The target is the Smr domain-containing protein from Caenorhabditis; the sequence used may be one domain of it.

Target sequence: MPSALHVKRAPRGVPKAQRETVVKNPKFVAMEKDQLMEMSNLFAQRNKSRGEQRDKIQKAINLKVASWNDNVLLGKTKFDLHGMTPDAAVDFVLEKIKKKGNYGELTLITYREKHSTRGIPRIKMMLVDKFTGRSRCSIKEEVGNPGRLVLNLW

Starting binder, a 93-residue minibinder and the first template: SIEERLIKAFENYLKTREALRDHIELAADLKAEYEAIIKEIEKSGMEEEIKEEQKKEIYNFFKILDKNEEILKEFLKEARKEFKKVLKEYEKA

This is the structural model for those sequences.
């Protein structure tokens, strides 16, 4: 007869990921500042707009974020989704998985500057929902950073 | 508020995901442990009837683990359904 239904679970081993060594150069830092300023301007224009004009500005925001990830960061494992609509963020991630055939670990930066409980983390919510229960993948918060998701594919 | 309901539904969705994952991991560890016990039963000098009775108890325990997993899967399905319902309501607001 099994005598211990409450067998203490063994601690999981901590995988040792290879360290990524990325050195930020001054030109990248300057480009990043320009990107943030341009995004801030687009957010301000969107907030002053309604209807079709607001939708056009949001589409421009989505494309600018996608372009930054594709052409400037060139990061194969980290994507900054801040500012995208939740649907656009999901579609971007799906497209990256599909076109690249990625397997391994992706970091998805959803947002880290919303400290208010009024901030609904919609990108995070939709990414978690999209990938929960899918075979050969897992998605969870990065340890110690609730604004980042780790998507593992195998 | 609809925002509070959405946050709570998402938190519940995450908690039920964690509960299912934790159960799957625990059940796998227990099954591996008791599979080793089955091998010791097979090698023992006990009467074959007693061996079979003891193995049957272990296999019944495995079935209970599987049933609990299915229950947790149903809880996750309901939590996801509630989350998506509240998200839809939030997006209409």
């Amino acid at each position: 007869m099994p005598s211990a239904l409450h067998v203490k679970r063994a601690p999981r081993g901590v995988p040792k990921a290879q360290r990524e060594t990325v050195v930020k150069n001054p030109k990248f830092v300057a480009m990043e500042k320009d990107q943030l300023m341009e995004m801030s301007n687009l957010f301000a224009q969107r907030n002053k707009s309604r209807g079709e004009q607001r939708d056009k500005i949001q589409k421009a925001i989505n494309l600018k974020v996608a372009s930054w990830n594709d052409n400037v960061l060139l990061g194969k494992t980290k994507f900054d989704l801040h500012g995208m609509t939740p649907d656009a963020a999901v579609d971007f991630v799906l497209e990256k998985i599909k076109k690249k055939g990625n397997y391994g670990e992706l970091t998805l930066i959803t947002y880290r500057e919303k400290h208010s409980t009024r901030g609904i983390p919609r990108i995070k919510m939709m990414l978690v929902d999209k990938f929960t229960g899918r075979s050969r993948c897992s998605i969870k918060e990065e340890v110690g950073n609730p604004g980042r998701l780790v998507l593992n594919l195998w | 508020s609809i925002e509070e309901r959405l946050i709570k539904a998402f938190e519940n969705y995450l908690k039920t995901r964690e509960a299912l994952r934790d159960h799957i991991e625990l059940a796998a560890d227990l099954k591996a442990e008791y599979e080793a016990i089955i091998k010791e039963i097979e090698k023992s000098g006990m009467e074959e009837e007693i061996k079979e009775e003891q193995k049957k108890e272990i296999y019944n325990f495995f079935k209970i683990l599987d049933k609990n997993e299915e229950i947790l899967k149903e809880f996750l399905k309901e939590a996801r359904k509630e989350f998506k319902k509240v998200l839809k309501e939030y997006e209409k607001a």

Every structure and every effect described here is computed by a model, so each is a likely outcome that no experiment has yet confirmed.

The first candidate carries p.Ala28His/p.Glu91Asp. Ala28, on the binder's first helix, has no steady contact with the target. Glu91, near the end of the second helix, forms a salt bridge with the target's Arg122. The candidate is predicted to bind about as well as the template, which stays unchanged. His28 still finds no partner, and Asp91 keeps the salt bridge. The pose shifts, and binder residues Asp22 and Glu25 lose their salt bridges with the target's Arg9. Keeping the negative charge at position 91 probably explains why so little changes there.

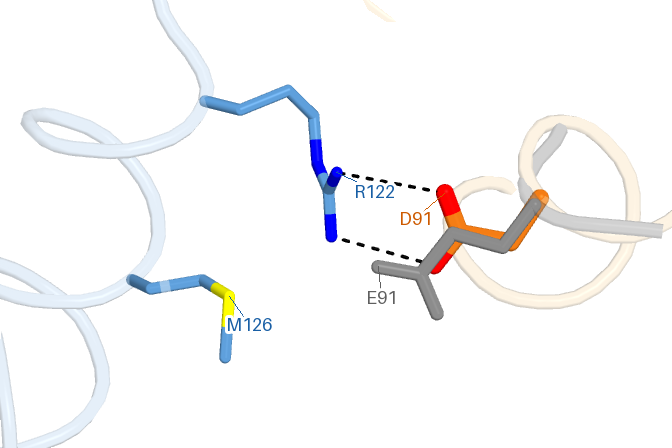
Close-up of p.Glu91Asp, with the old side chain in gray, the new one in orange and the target's Arg122 and Met126 in blue. Each close-up shows one of several predicted models, with close polar atoms joined by dashes; the text counts only contacts that most of the models share.

Next comes p.Phe10Tyr/p.Asp29Ser/p.Leu30Ile/p.Leu87Gly. In the template, Phe10 lies against the target's Met125 and Val128, Asp29 makes slight contact with Arg9 and Ala10, Leu30 rests on Val7, and Leu87 grazes Met126. No real change in binding is expected, and none of the four mutations is kept. Tyr10 holds both of Phe10's contacts, while Ser29 and Ile30 lose theirs and Gly87 only grazes Arg122. Tyr10 is still a large aromatic, which may be why it serves as well here.

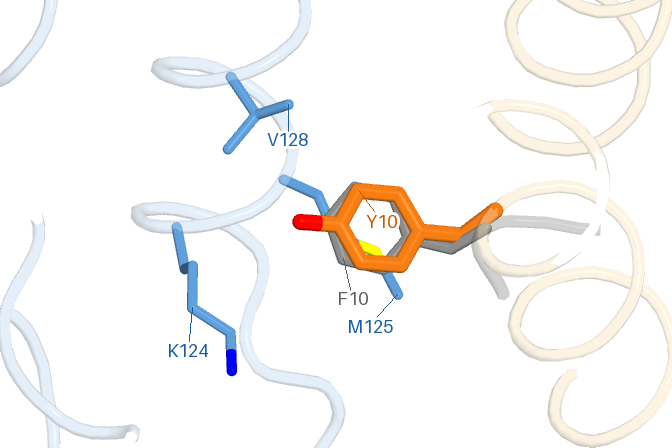
Close-up of p.Phe10Tyr beside the target's Lys124, Met125 and Val128.

The third candidate is p.Arg17Phe/p.Asp22Tyr. Arg17 hydrogen-bonds to the target's Thr132, lies against it, and also hydrogen-bonds to the backbone of Ile139. Asp22 contacts the target's Arg9 through a salt bridge and a hydrogen bond from its own backbone. This pair is expected to hurt badly, and the template stands. The model no longer settles on a reliable pose, so there are no new contacts to read. Two bulky aromatics replace two charged side chains, and they may fit poorly; the candidate cannot say which matters more.

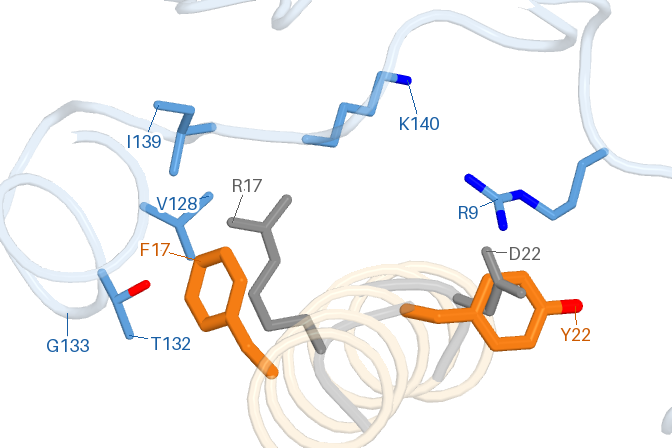
Close-up of p.Arg17Phe/p.Asp22Tyr with the target's Arg9, Val128, Thr132, Gly133, Ile139 and Lys140.

Now p.Leu14Phe/p.Glu91Asp is tried on the starting design. Leu14 only grazes the target's Val128, and Glu91 has its salt bridge with Arg122. The candidate scores above the template and replaces it, so both mutations are carried forward. Phe14 covers Val128 and reaches Glu141, Arg17 now also lies against Val128, and Asp91 keeps the salt bridge. The contacts of Asp22 and Glu25 with Arg9 disappear. The larger apolar surface of Phe14 is a plausible source of the gain, since p.Glu91Asp made little difference in the first candidate, but p.Leu14Phe is not tested alone.

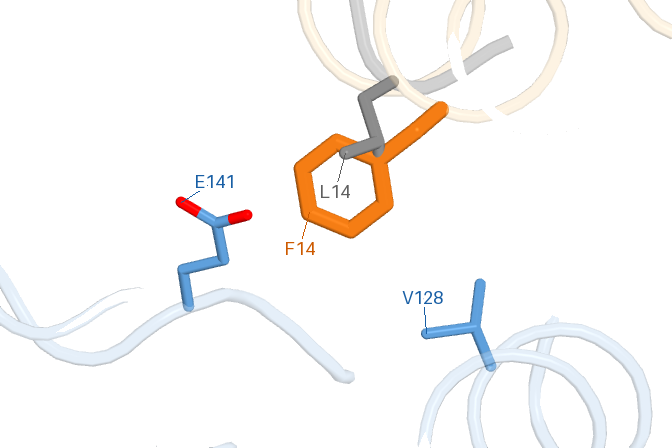
Close-up of p.Leu14Phe with the target's Val128 and Glu141.

The candidate p.Ile24Arg/p.Ala28His changes two first-helix residues, neither of which has a steady contact with the target. It scores level with the template, which is retained. Arg24 and His28 also find no steady partner, so a flat result is unsurprising.

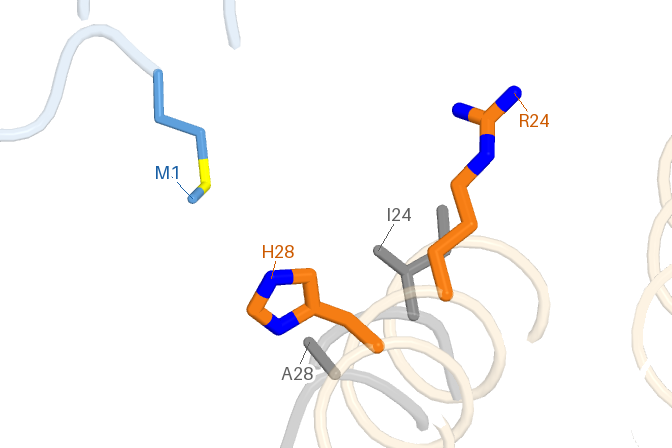
Close-up of p.Ile24Arg/p.Ala28His, with the target's Met1 drawn.

In p.Glu3Asp/p.Phe10Trp/p.Tyr34Phe/p.Leu87Ile, three of the four old residues touch the target: Glu3 lies against Ile120, Phe10 against Lys124, Met125 and Val128, and Leu87 against Arg122. Tyr34 touches nothing. Predicted binding is essentially unchanged, and the template is kept. Asp3, Trp10 and Ile87 preserve the contacts of the residues they replace, and Phe34 remains idle. Each replacement is close in character to the original, which probably accounts for the result.

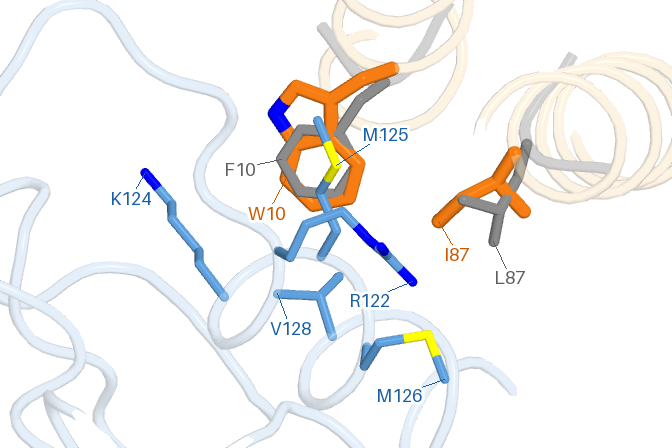
Close-up of p.Phe10Trp/p.Leu87Ile with the target's Arg122, Lys124, Met125, Met126 and Val128.

The following candidate is p.Leu6Phe/p.Phe10Gln/p.Tyr34Asn/p.Ile37Val. Leu6 rests on the target's Met125, and Phe10 on Lys124, Met125 and Val128; Tyr34 and Ile37 have no steady contact. It is predicted to bind much more weakly, and the template remains. No dependable pose emerges. Gln10 puts a polar side chain where an aromatic one met Met125 and Val128, a likely problem, although p.Leu6Phe may contribute too.

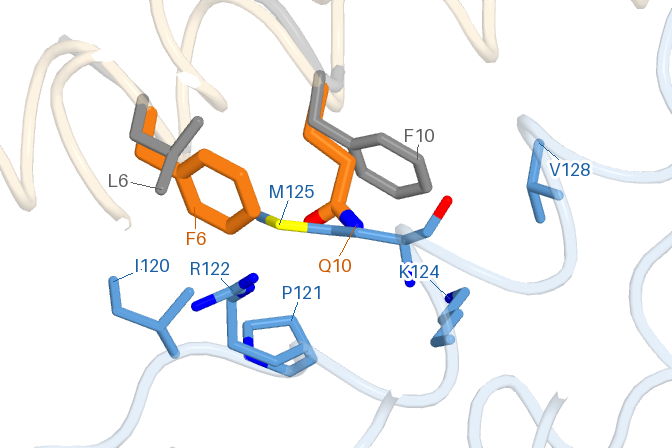
Close-up of p.Leu6Phe/p.Phe10Gln, the variant laid onto the earlier design's pose, with the target's Ile120, Pro121, Arg122, Lys124, Met125 and Val128.

Four contact residues change in p.Leu6Phe/p.Phe14Arg/p.Arg80His/p.Leu87Asp. Leu6 rests on the target's Met125, Phe14 covers Val128 and Glu141, and Leu87 lies against Arg122. Arg80, on the second helix, has a salt bridge with Asp129 and a hydrogen bond to its backbone. The candidate is expected to be a far weaker binder, so the template holds. The binder takes up a different pose, in which Phe6 meets Ile120, Arg122 and Met125, Arg14 only brushes Asp129, and His80 touches nothing steadily. Asp87 gains a salt bridge with Arg122 but sits near the target's Asp87, also negative. That repulsion may hurt, as may the lost contacts at 14 and 80; the bundle does not separate them.

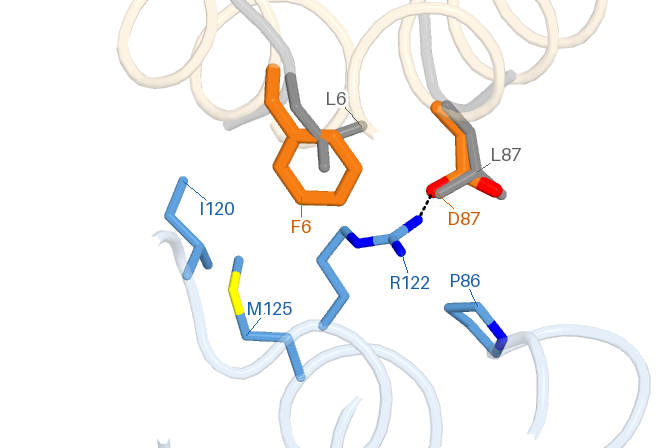
Close-up of p.Leu6Phe/p.Leu87Asp, the old binder laid onto the new pose, with the target's Pro86, Ile120, Arg122 and Met125.

With p.Leu26Ile/p.Tyr90Phe, one residue is idle and one is not: Leu26 has no steady contact, while Tyr90, late in the second helix, lies against the target's Ile120. The candidate comes out even with the template, and neither mutation is adopted. Ile26 makes only a faint contact with Val7. Phe90 covers Arg118, Ile120 and Arg122, which suggests that the aromatic ring matters more here than the hydroxyl.

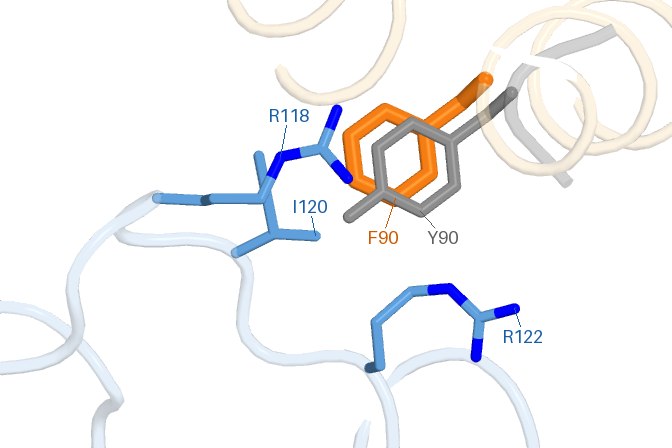
Close-up of p.Tyr90Phe with the target's Arg118, Ile120 and Arg122.

The next candidate is p.Arg17Ala/p.Lys84Arg/p.Leu87Tyr/p.Asp91Glu. Arg17 lies against the target's Val128 and Thr132, with hydrogen bonds to Thr132 and to the backbone of Ile139. Lys84 forms a salt bridge with Asp129, Leu87 rests on Arg122, and Asp91 has a salt bridge with Arg122. The set is expected to help, and all four mutations enter the template, returning position 91 to its original Glu. Ala17 scarcely reaches Thr132, but Arg84 keeps the salt bridge and also lies against Asp129. Tyr87 hydrogen-bonds to Arg122 and covers Met125 and Met126, and Glu91 retains its salt bridge. As the pose shifts, Phe14 adds Lys140, Leu76 meets Thr132, and Phe83 meets Met126, while Arg80 loses its hydrogen bond to the backbone of Asp129. Tyr87 suits a site that is both apolar and charged, but the gain belongs to the set.

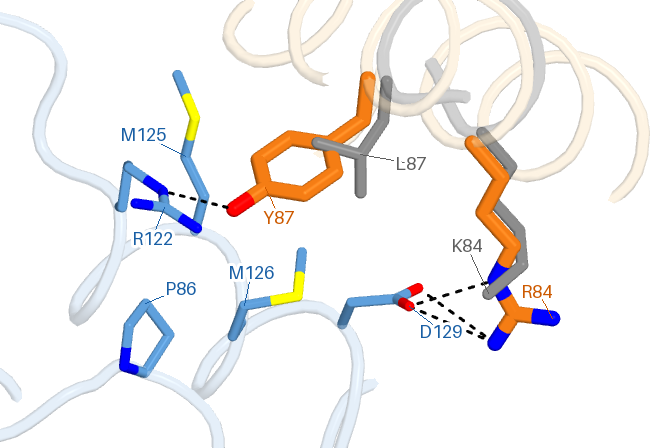
Close-up of p.Lys84Arg/p.Leu87Tyr with the target's Pro86, Arg122, Met125, Met126 and Asp129.

The candidate p.Leu6Tyr/p.Phe14Tyr alters two first-helix contacts. Leu6 now touches the target's Ile120 and Met125, and Phe14 touches Val128, Lys140 and Glu141. The pair scores far below the template, which is unchanged. The model offers no trustworthy pose. Tyr6 is larger and more polar than Leu, perhaps a poor match for Ile120 and Met125, but the share due to Tyr14 is unknown.

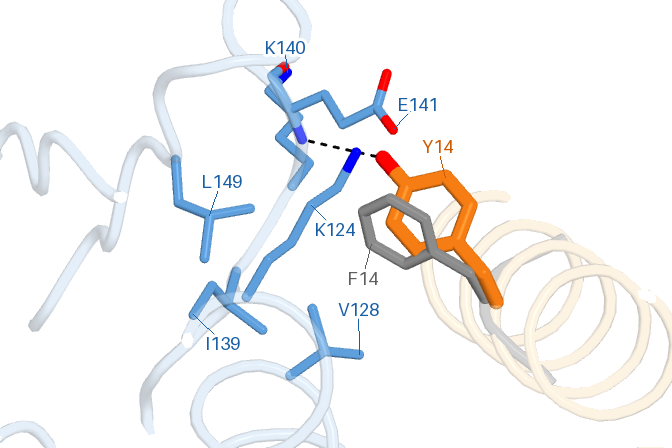
Close-up of p.Phe14Tyr with the target's Lys124, Val128, Ile139, Lys140, Glu141 and Leu149.

In p.Phe10Tyr/p.Arg84Glu/p.Tyr90Ile/p.Glu91Gln, all four old residues are in use. Phe10 covers the target's Lys124, Met125 and Val128; Arg84 pairs with Asp129; Tyr90 lies against Arg118 and Ile120; and Glu91 pairs with Arg122. A large loss of binding is predicted, and the template is kept. Again the pose is unreliable. Glu84 would set a negative charge near Asp129, a likely fault, whereas p.Phe10Tyr made little difference in an earlier background.

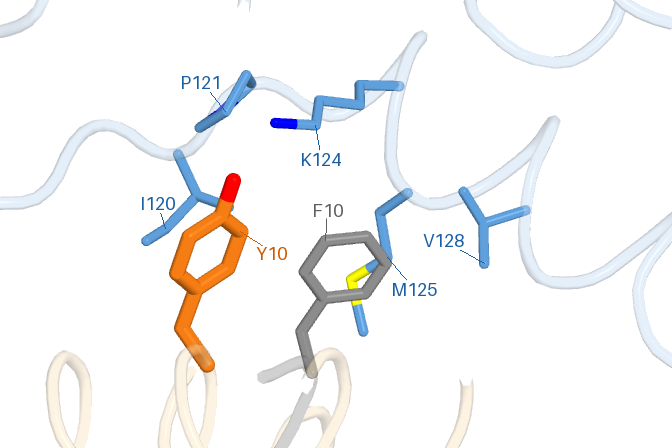
Close-up of p.Phe10Tyr with the target's Ile120, Pro121, Lys124, Met125 and Val128.

The candidate p.Phe14Glu/p.Arg21Met replaces Phe14, which covers the target's Val128, Lys140 and Glu141, and Arg21, which lies against Lys140. It is predicted to bind more weakly, though without the collapse seen in some others, and the template stays. Glu14 ends up near Glu141, and Met21 makes only a faint contact with Ser138. Repulsion between the two Glu side chains, together with the lost apolar cover, probably contributes.

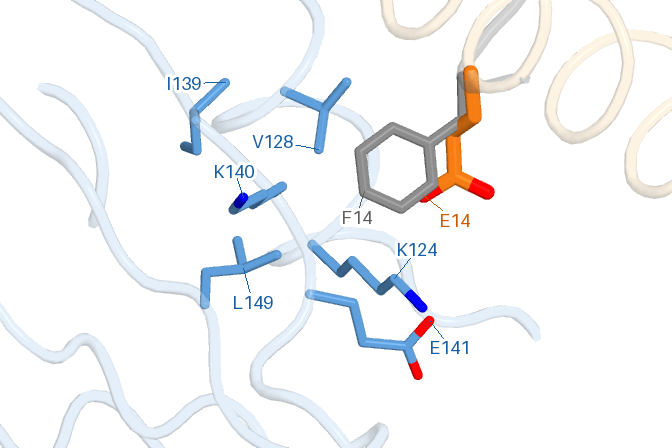
Close-up of p.Phe14Glu with the target's Lys124, Val128, Ile139, Lys140, Glu141 and Leu149.

Position 14 changes again in p.Glu3Asp/p.Phe14Arg/p.Arg21Asn/p.Glu91Trp. Glu3 lies against the target's Arg118 and Ile120 and has a salt bridge with Arg118. Phe14 covers Val128, Lys140 and Glu141, Arg21 touches Lys140, and Glu91 pairs with Arg122. Overall the candidate matches the template, and nothing is carried forward. Asp3 keeps only Ile120, Asn21 meets Ser138, and Trp91 hardly reaches Arg122. The pose shifts, costing Tyr87 its hydrogen bond to Arg122, while Glu18 gains contact with Lys140 and a hydrogen bond to the backbone of Glu141. Arg14 sits near Lys124 but forms a salt bridge with Glu141, and that attraction may offset some of the losses.

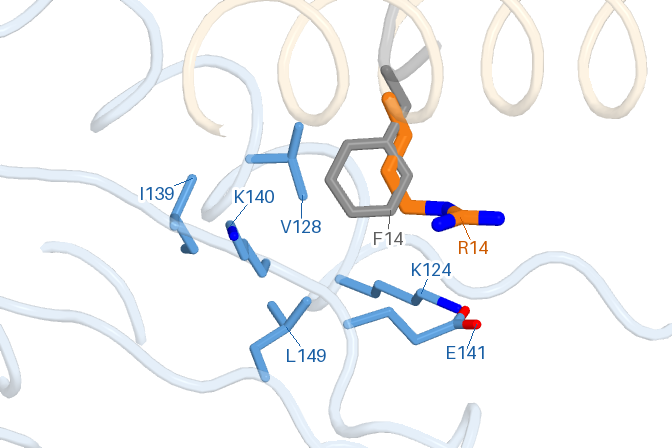
Close-up of p.Phe14Arg with the target's Lys124, Val128, Ile139, Lys140, Glu141 and Leu149.

Then comes p.Tyr13Arg/p.Phe14His/p.Arg80Ser/p.Tyr87Trp. Tyr13 hydrogen-bonds to the target's Asp129 and lies against it and Thr132. Phe14 covers Val128, Lys140 and Glu141, Arg80 hydrogen-bonds to the backbone of Thr132, and Tyr87 hydrogen-bonds to Arg122 while covering Met125 and Met126. The candidate is expected to be a much weaker binder, and the template is retained. No pose can be relied on, and with four contact residues changed together, the cause cannot be assigned.

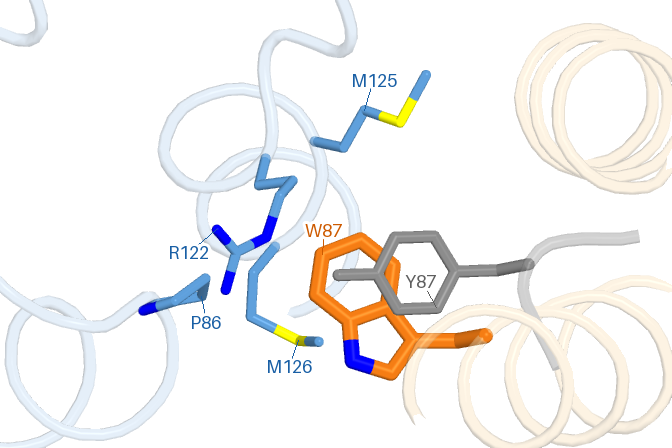
Close-up of p.Tyr87Trp with the target's Pro86, Arg122, Met125 and Met126.

The best design overall is therefore the template formed by p.Arg17Ala/p.Lys84Arg/p.Leu87Tyr/p.Asp91Glu on top of p.Leu14Phe. It differs from the start at positions 14, 17, 84 and 87, and is predicted to bind far more tightly: SIEERLIKAFENYFKTAEALRDHIELAADLKAEYEAIIKEIEKSGMEEEIKEEQKKEIYNFFKILDKNEEILKEFLKEARKEFRKVYKEYEKA

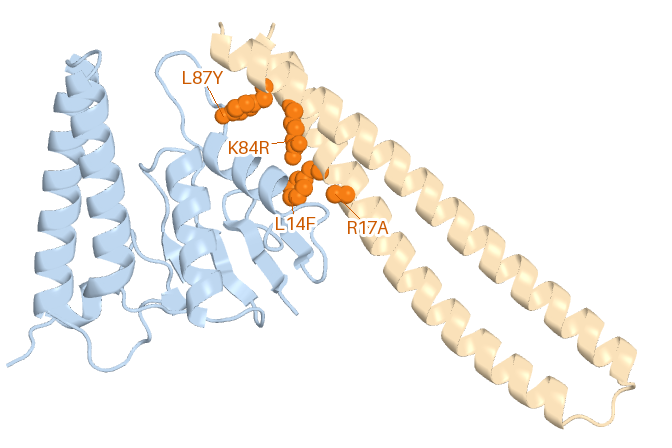
The whole final complex, with the target in pale blue, the binder in pale orange and the side chains that differ from the start as orange spheres.

The predictions favor a binder that lays two helices over an apolar patch ringed by charge. On the first helix, Leu6 and Phe10 cover Ile120, Met125 and Val128. Position 10 accepts Tyr or Trp, while the one candidate with Gln there does badly. Every candidate that enlarges Leu6 to Phe or Tyr also does badly, always with other mutations present, so keeping Leu is the cautious choice. Position 14 favors Phe against Val128, Lys140 and Glu141; Arg can be tolerated in the right company, but Glu risks repulsion from Glu141.

On the second helix, position 84 wants a positive charge for Asp129, and position 87 seems best served by Tyr, which meets Met125, Met126 and Arg122. Position 90 needs an aromatic, Tyr or Phe, over Ile120. At 91, Glu or Asp pairs with Arg122, though that salt bridge does not look essential. Tyr13 and Arg80 contact Asp129 and Thr132 and are best left alone until tested singly. Contacts with the target's Arg9 appear dispensable, as does Arg17 once the other contacts are in place. The things to avoid are negative charge facing Asp129 or Glu141, polar side chains over Met125 and Val128, and replacing several contact residues at once.